The target was a YgiT-type zinc finger domain protein from the Terrabacteria group.

Target sequence: MVSKCYLCGGKTIKKLVTAENWWGDKLTLVEDVPAWVCEDCGEKYFDADVCQVLDAMRETPPVEKRTIRVPVYGFREAAGNI

Starting minibinder: QPLELFKNREEVESALLSLLLKLSSRIKNGTKTVKEFFEKVAGMSPEEAIEKLREFLEKNDVDEEKSEKIIRVFRRVIAQ

Predicted complex (target, then binder):
Amino acid sequence: MVSKCYLCGGKTIKKLVTAENWWGDKLTLVEDVPAWVCEDCGEKYFDADVCQVLDAMRETPPVEKRTIRVPVYGFREAAGNI
Amino acid sequence: QPLELFKNREEVESALLSLLLKLSSRIKNGTKTVKEFFEKVAGMSPEEAIEKLREFLEKNDVDEEKSEKIIRVFRRVIAQ
């Protein structure tokens, strides 16, 4: 249980969220993750056992449920003039 | 009323791990990293633990604004 926000001190409520699970530049989404969500700033906190599952999924991805198509745009990095 | 160094160590660990998993895309073994941090600071005074937390957040690329907010909350929890 995470009873308060560790960024703003606000109260948290329990709800299911979609977690963004990063491993370097590789992103996966995990649906229906139980989380403690700050009512004031929206920060999401996970119990330790949930974090362990998310961590394991990043290291050894399970068989995907489905995929989604995400457009990727370049910022003018190649200009190199800034 | 008596206060522990970590009033609820399990909650504090979960909160820090959650923040690192979101704030630092470079951490590949966040659970291990957070566990090692808490083991490292277990015997320290509150002031030493806060200093180590600041170093830990910087090492894991948490920006200064968020680091100061985290430290402010943790200072209340760890020292009180």

All structures and effects on binding here were computed from a model of the interface, not measured.

For L19N, the first step, the model expected binding to fall. The binder's Leu19, in helix 1, had rested against the target's Leu7, Glu43 and Tyr45, and with asparagine the binder could not be placed reliably. A polar amide may be unwelcome beside that largely nonpolar patch.

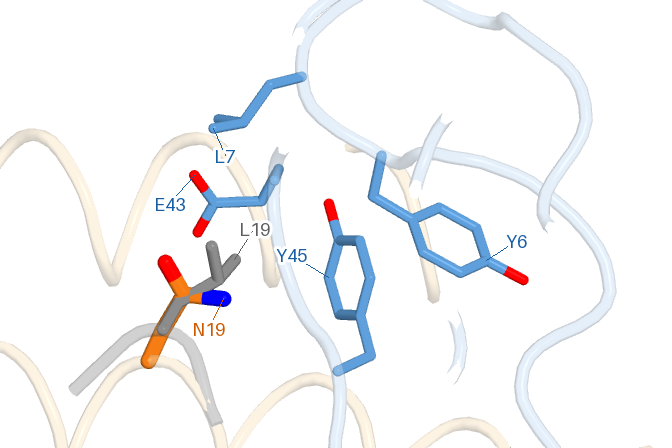
L19N beside the target's Tyr6, Leu7, Glu43 and Tyr45, with the old side chain gray, the new one orange and target residues blue. Dashes in these pictures mark polar contacts in a single prediction; a bond that most other predictions lack is treated as absent in the text.

With S25T+N29H, the binder was predicted to grip the target about as well as before. In the loop after helix 1, Ser25 had only grazed the target's Trp22 and Gly24, whereas threonine settled against both and hydrogen-bonded to the Gly24 backbone. His29 leaned on the target's Glu59. These closer contacts brought no net benefit, and the starting design remained the incumbent.

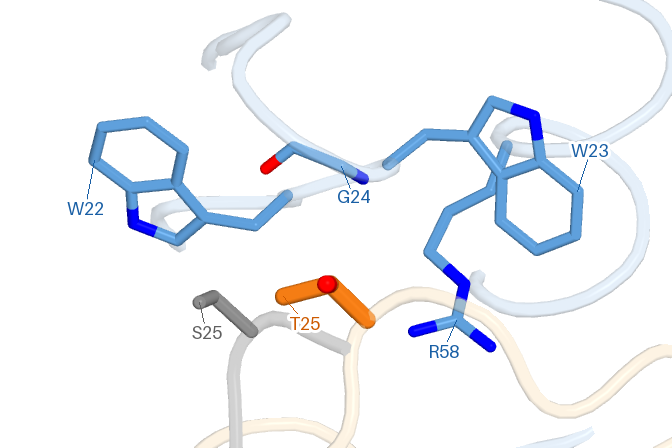
S25T with the target's Trp22, Trp23, Gly24 and Arg58.

Predicted engagement of the target intensified with S25P, which became the incumbent. Proline lay against the target's Trp22 and Gly24, with a backbone-to-backbone hydrogen bond to Gly24. New hydrogen bonds also linked the binder's Leu21, Asn29 and Arg76 to the target's Arg58, Glu59 and Tyr6, respectively. Since threonine had made similar local contacts, proline's advantage may lie in stiffening the loop.

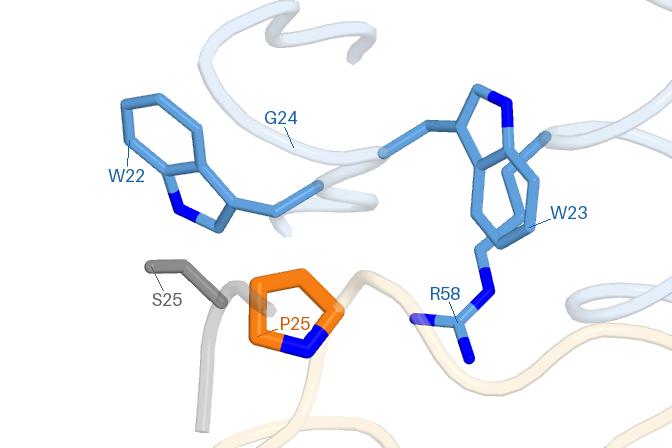
S25P with the target's Trp22, Trp23, Gly24 and Arg58.

For the binder carrying K22E, modelled association was disfavored relative to the incumbent. Lys22, in helix 1, had formed a salt bridge with the target's Glu43. The mutation replaced that attraction with neighboring negative charges, the likely cause of the loss.

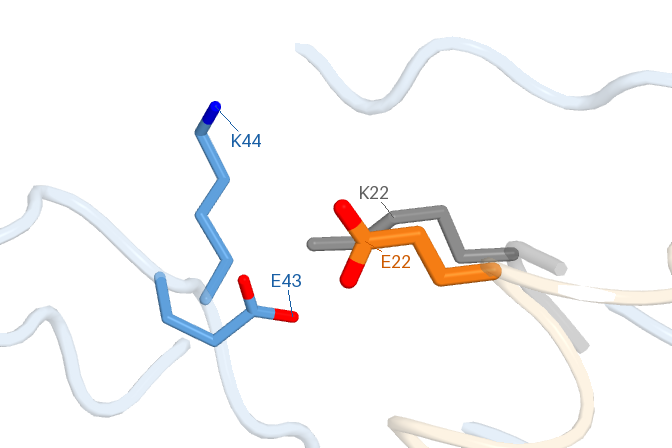
K22E near the target's Glu43 and Lys44.

Introduced into the incumbent, A15V produced a predicted gain in binding and was kept. Ala15, in helix 1, had touched the target's Tyr6 and Tyr45, and valine reached Val2 as well, probably filling this hydrophobic patch more fully. The binder's Arg76 and Gln80 also closed in on Tyr6, while its Leu19 came away from the target's Leu7 and Tyr45.

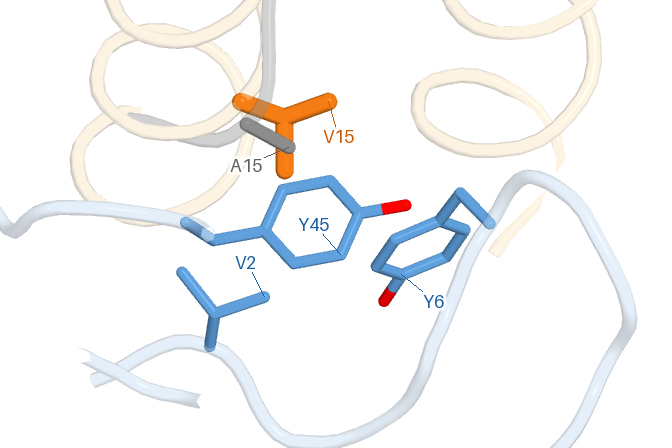
A15V among the target's Val2, Tyr6 and Tyr45.

The model's verdict on E11S was severely impaired binding. Glu11, in helix 1, had lain against the target's Val2 and Tyr6, hydrogen-bonding to Tyr6 and to both the backbone and side chain of Ser3. Serine, apparently too short to span that network, bonded only to the backbone of the target's Met1.

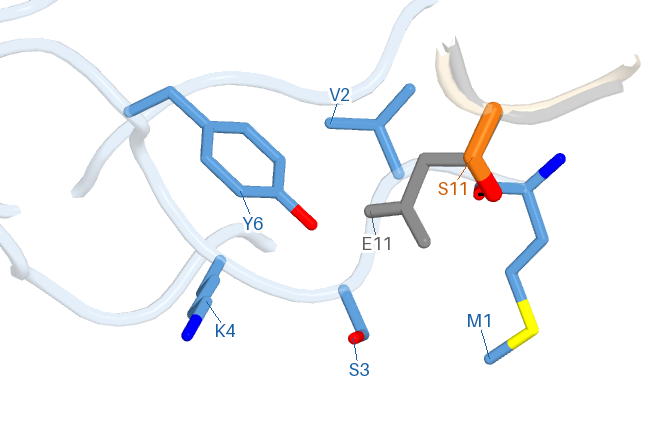
E11S beside the target's Met1 through Lys4 and Tyr6.

For K52R, binding was expected to hold, and the incumbent stayed. Neither lysine nor arginine at this helix 3 position made lasting contact with the target, so there was little for a conservative swap to affect.

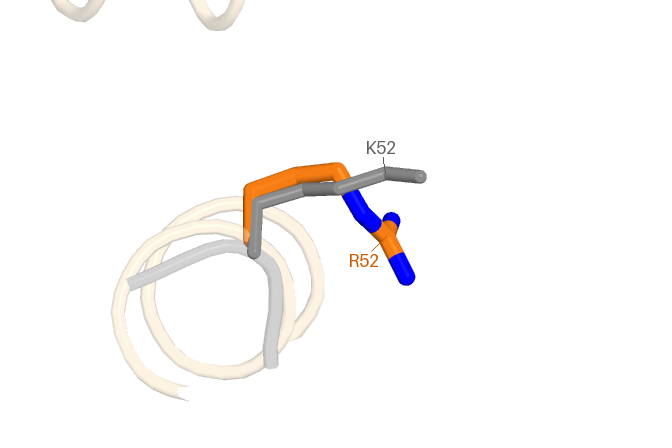
K52R, with no target residue near enough to be drawn.

With G30E, the predicted grip was again about the same, and the mutation was dropped. The backbone of this helix 2 residue kept its hydrogen bond to the target's Asp55. Glutamate added a salt bridge to the target's Arg58 but also sat close to the negative Asp55, so attraction and repulsion may have cancelled.

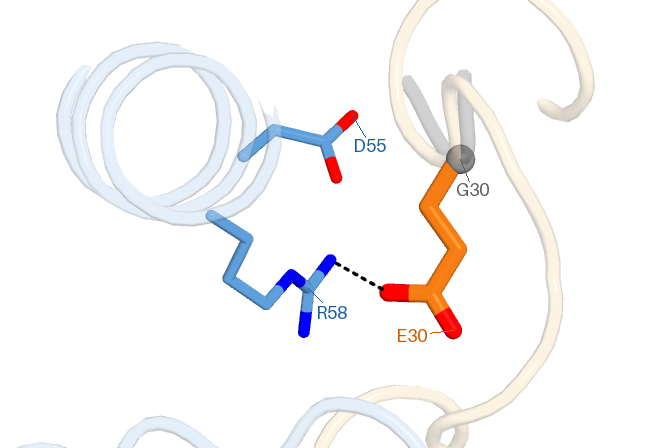
G30E with the target's Asp55 and Arg58.

Computed engagement by the V15T+R72M variant persisted essentially unchanged, leaving the incumbent in place. Threonine, shaped much like valine, preserved contact with the target's Tyr6 and Tyr45 but let go of Val2. In helix 4, Met72 merely brushed the target's Leu7, as arginine had.

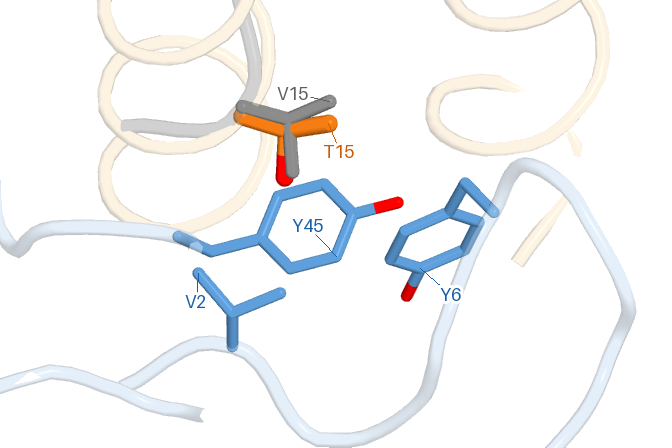
V15T among the target's Val2, Tyr6 and Tyr45.

With V73L, predicted association was strongly disfavored. Val73, in helix 4, had fitted against the target's Tyr6 and Leu7. Leucine retained only Tyr6, and the binder's Arg76 stopped resting on that ring. The longer side chain probably crowded a tight spot.

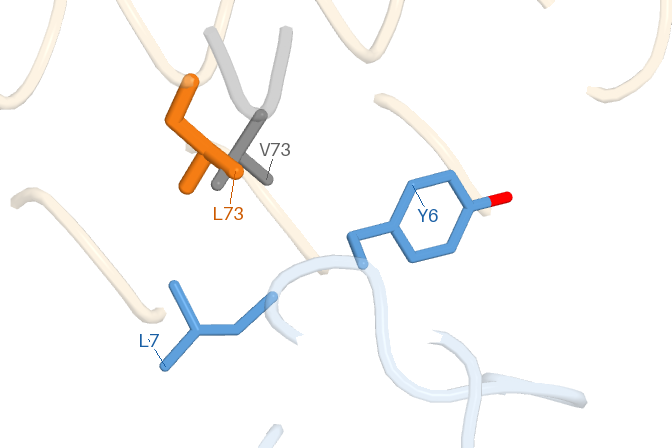
V73L facing the target's Tyr6 and Leu7.

Added to the incumbent, S18G+I27F produced a large loss in predicted binding. Ser18, in helix 1, had sat against the target's Tyr45 and hydrogen-bonded to the backbone of Phe46, while the loop residue Ile27 skimmed the target's Trp23, Asp55 and Arg58. The variant had no dependable docked arrangement. Glycine removes the hydroxyl and can loosen a helix, but the bulkier phenylalanine could also have been responsible.

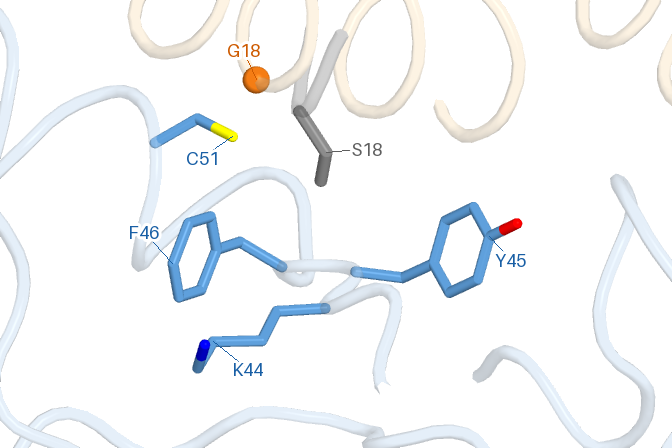
S18G near the target's Lys44, Tyr45, Phe46 and Cys51.

For S18I, the model returned greatly impaired binding and again could not settle on a placement. This time the change at Ser18 stood alone. Isoleucine is larger and cannot hydrogen-bond through its side chain to the target's Phe46 backbone, which suggests that the site needs something small and polar.

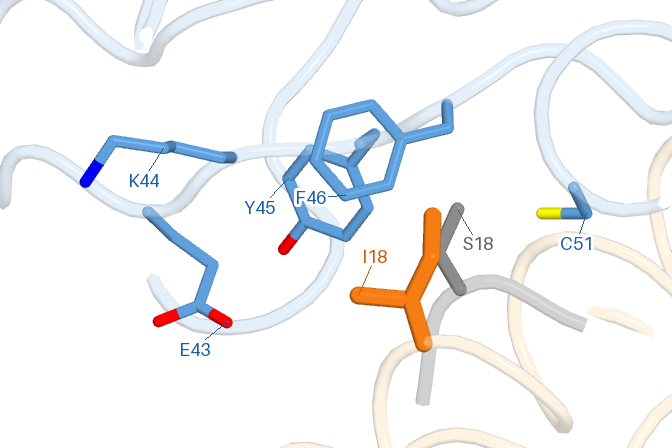
S18I near the target's Glu43 through Phe46 and Cys51.

For E11M, binding was expected to fall steeply. Methionine still touched the target's Tyr6, but glutamate's hydrogen bonds to Ser3 and Tyr6 were gone, as was its contact with Val2. Length without a polar tip seemed insufficient.

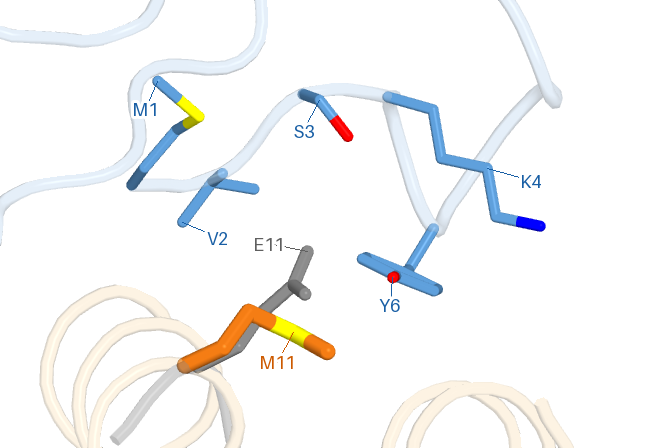
E11M beside the target's Met1 through Lys4 and Tyr6.

With E11R, the binder was predicted to grip less well, though the drop was smaller than with serine or methionine. Arginine kept both contact and a hydrogen bond with the target's Tyr6, perhaps softening the loss, but missed Val2 and Ser3. Its side chain donates hydrogen bonds, so it is a poor substitute for a carboxylate that accepts them.

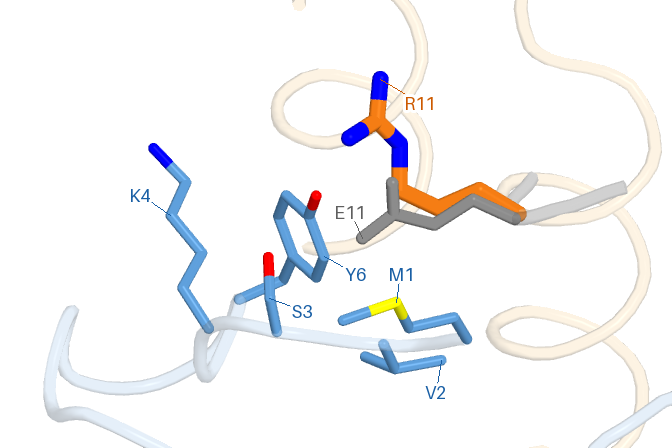
E11R beside the target's Met1 through Lys4 and Tyr6.

Modelled engagement stayed level with L19A, which was not adopted. By now Leu19 only grazed the target's Glu43, and alanine made no lasting contact. Leucine's bulk thus appeared dispensable here. The earlier loss with asparagine may have reflected its polarity, its poorer fit in a helix, or the closer contacts that position had in the starting design.

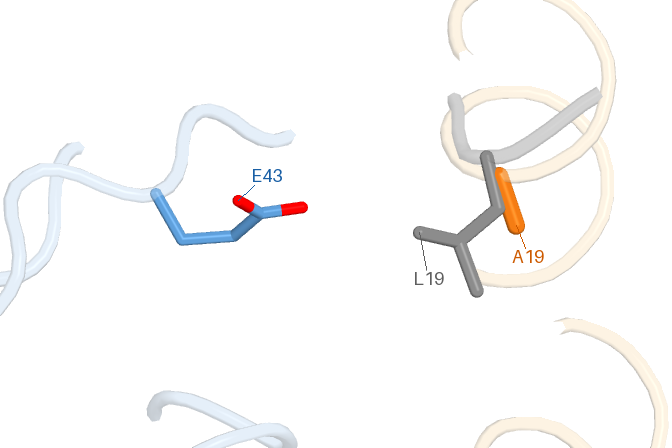
L19A near the target's Glu43.

For the binder carrying L21Y+R26Q, predicted association was on par with the incumbent, which stayed. Leu21, in helix 1, had touched the target's Leu54. Tyrosine extended to Phe46 and Arg58 too, and hydrogen-bonded to the target's Glu20 and Asn21. Meanwhile, Gln26 gave up arginine's faint loop contacts with the target's Gly24 and Asp25, and the binder's Pro25 lost its backbone bond to Gly24. Gains and losses may have offset each other.

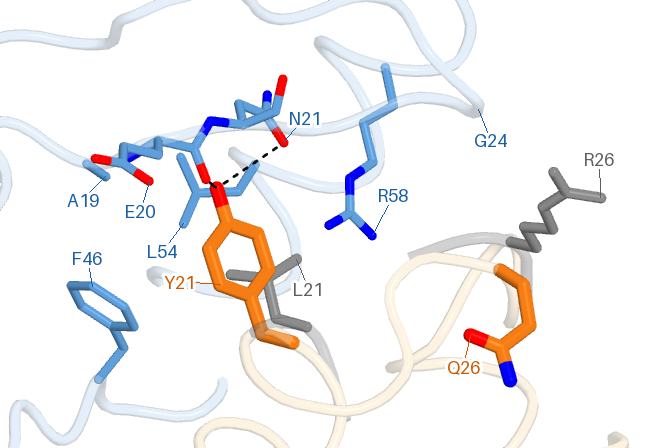
L21Y+R26Q with target residues including Glu20, Asn21, Gly24, Phe46, Leu54 and Arg58.

Introducing Q1S+V73A produced a predicted gain in binding, and both mutations were carried forward. The binder's first residue had no persistent target contact before or after. Ala73 still touched the target's Tyr6 but no longer Leu7, so the contacts do not explain the gain. A smaller residue might let helix 4 sit more comfortably, consistent with leucine's poor showing, but neither mutation was tested alone.

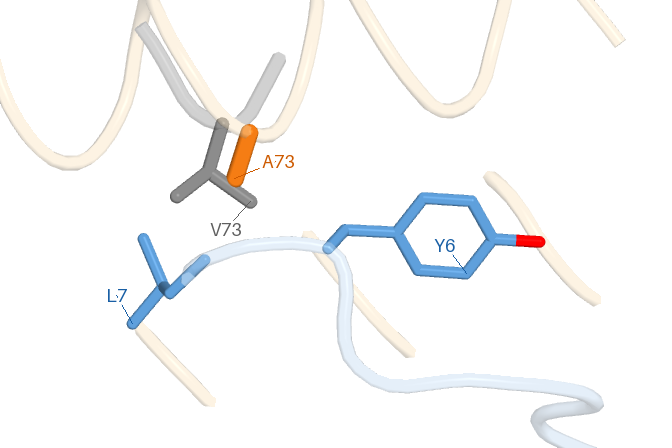
V73A facing the target's Tyr6 and Leu7.

The model indicated improved binding for G30V, making it the incumbent. Valine kept the backbone hydrogen bond to the target's Asp55 and added side-chain contact with that residue. The binder's Thr31 also hydrogen-bonded to Asp55 and its Lys28 regained contact with the target's Trp23, although some nearby contacts lapsed. Unlike glutamate, valine offered surface without a competing negative charge, which may explain the difference.

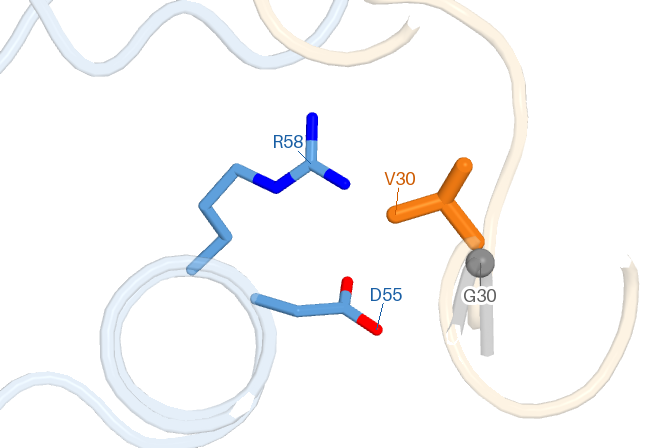
G30V with the target's Asp55 and Arg58.

For E36K, the model expected binding to hold, and the incumbent was retained. This helix 2 position had no sustained target contact with either residue, which probably explains why reversing its charge mattered so little.

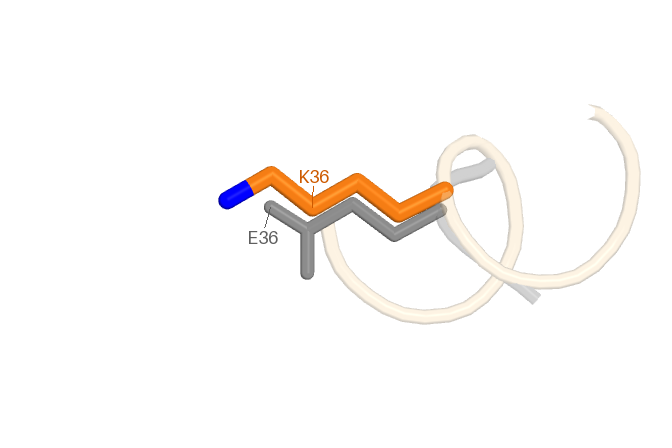
E36K, with no target residue near enough to be drawn.

The best design overall carried Q1S+A15V+S25P+G30V+V73A. It had a confidently modelled interface and was predicted to bind far better than the start.

Final sequence: SPLELFKNREEVESVLLSLLLKLSPRIKNVTKTVKEFFEKVAGMSPEEAIEKLREFLEKNDVDEEKSEKIIRAFRRVIAQ

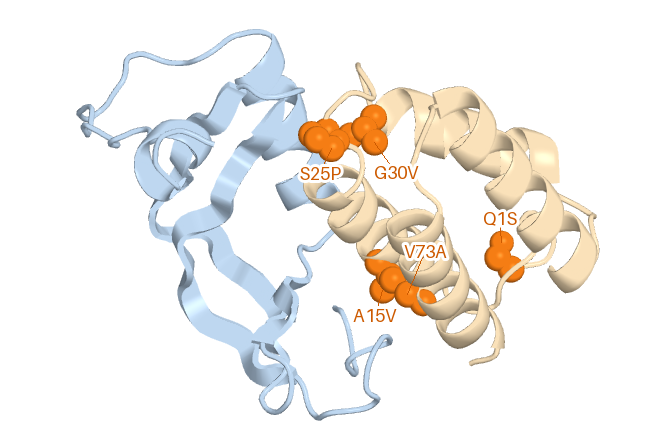
The final complex, with the target pale blue, the binder pale orange and side chains that differ from the start as orange spheres.

For this target, the predictions favored a binder built around the polar contacts of helix 1. Glu11 provided a long hydrogen-bond acceptor for the target's Ser3 and Tyr6, Ser18 a small hydroxyl for the Phe46 backbone, and Lys22 a positive partner for Glu43. Between them, position 15 favored a compact branched residue against the target's Tyr6 and Tyr45, with valine also reaching Val2.

Beyond that helix, the model preferred proline at binder position 25 against the target's Trp22 and Gly24, and uncharged valine at 30 against Asp55. Position 73 appeared to need a small side chain beside the target's Tyr6 and Leu7, both of which Ala73 touched in the final model.

The predictions argued against replacing the binder's Glu11 or Ser18, and against asparagine at 19, negative charge at 22 and leucine at 73. They offered no reward for the swaps at 36 and 52, away from the target, and extra contacts elsewhere did not by themselves ensure better predicted binding.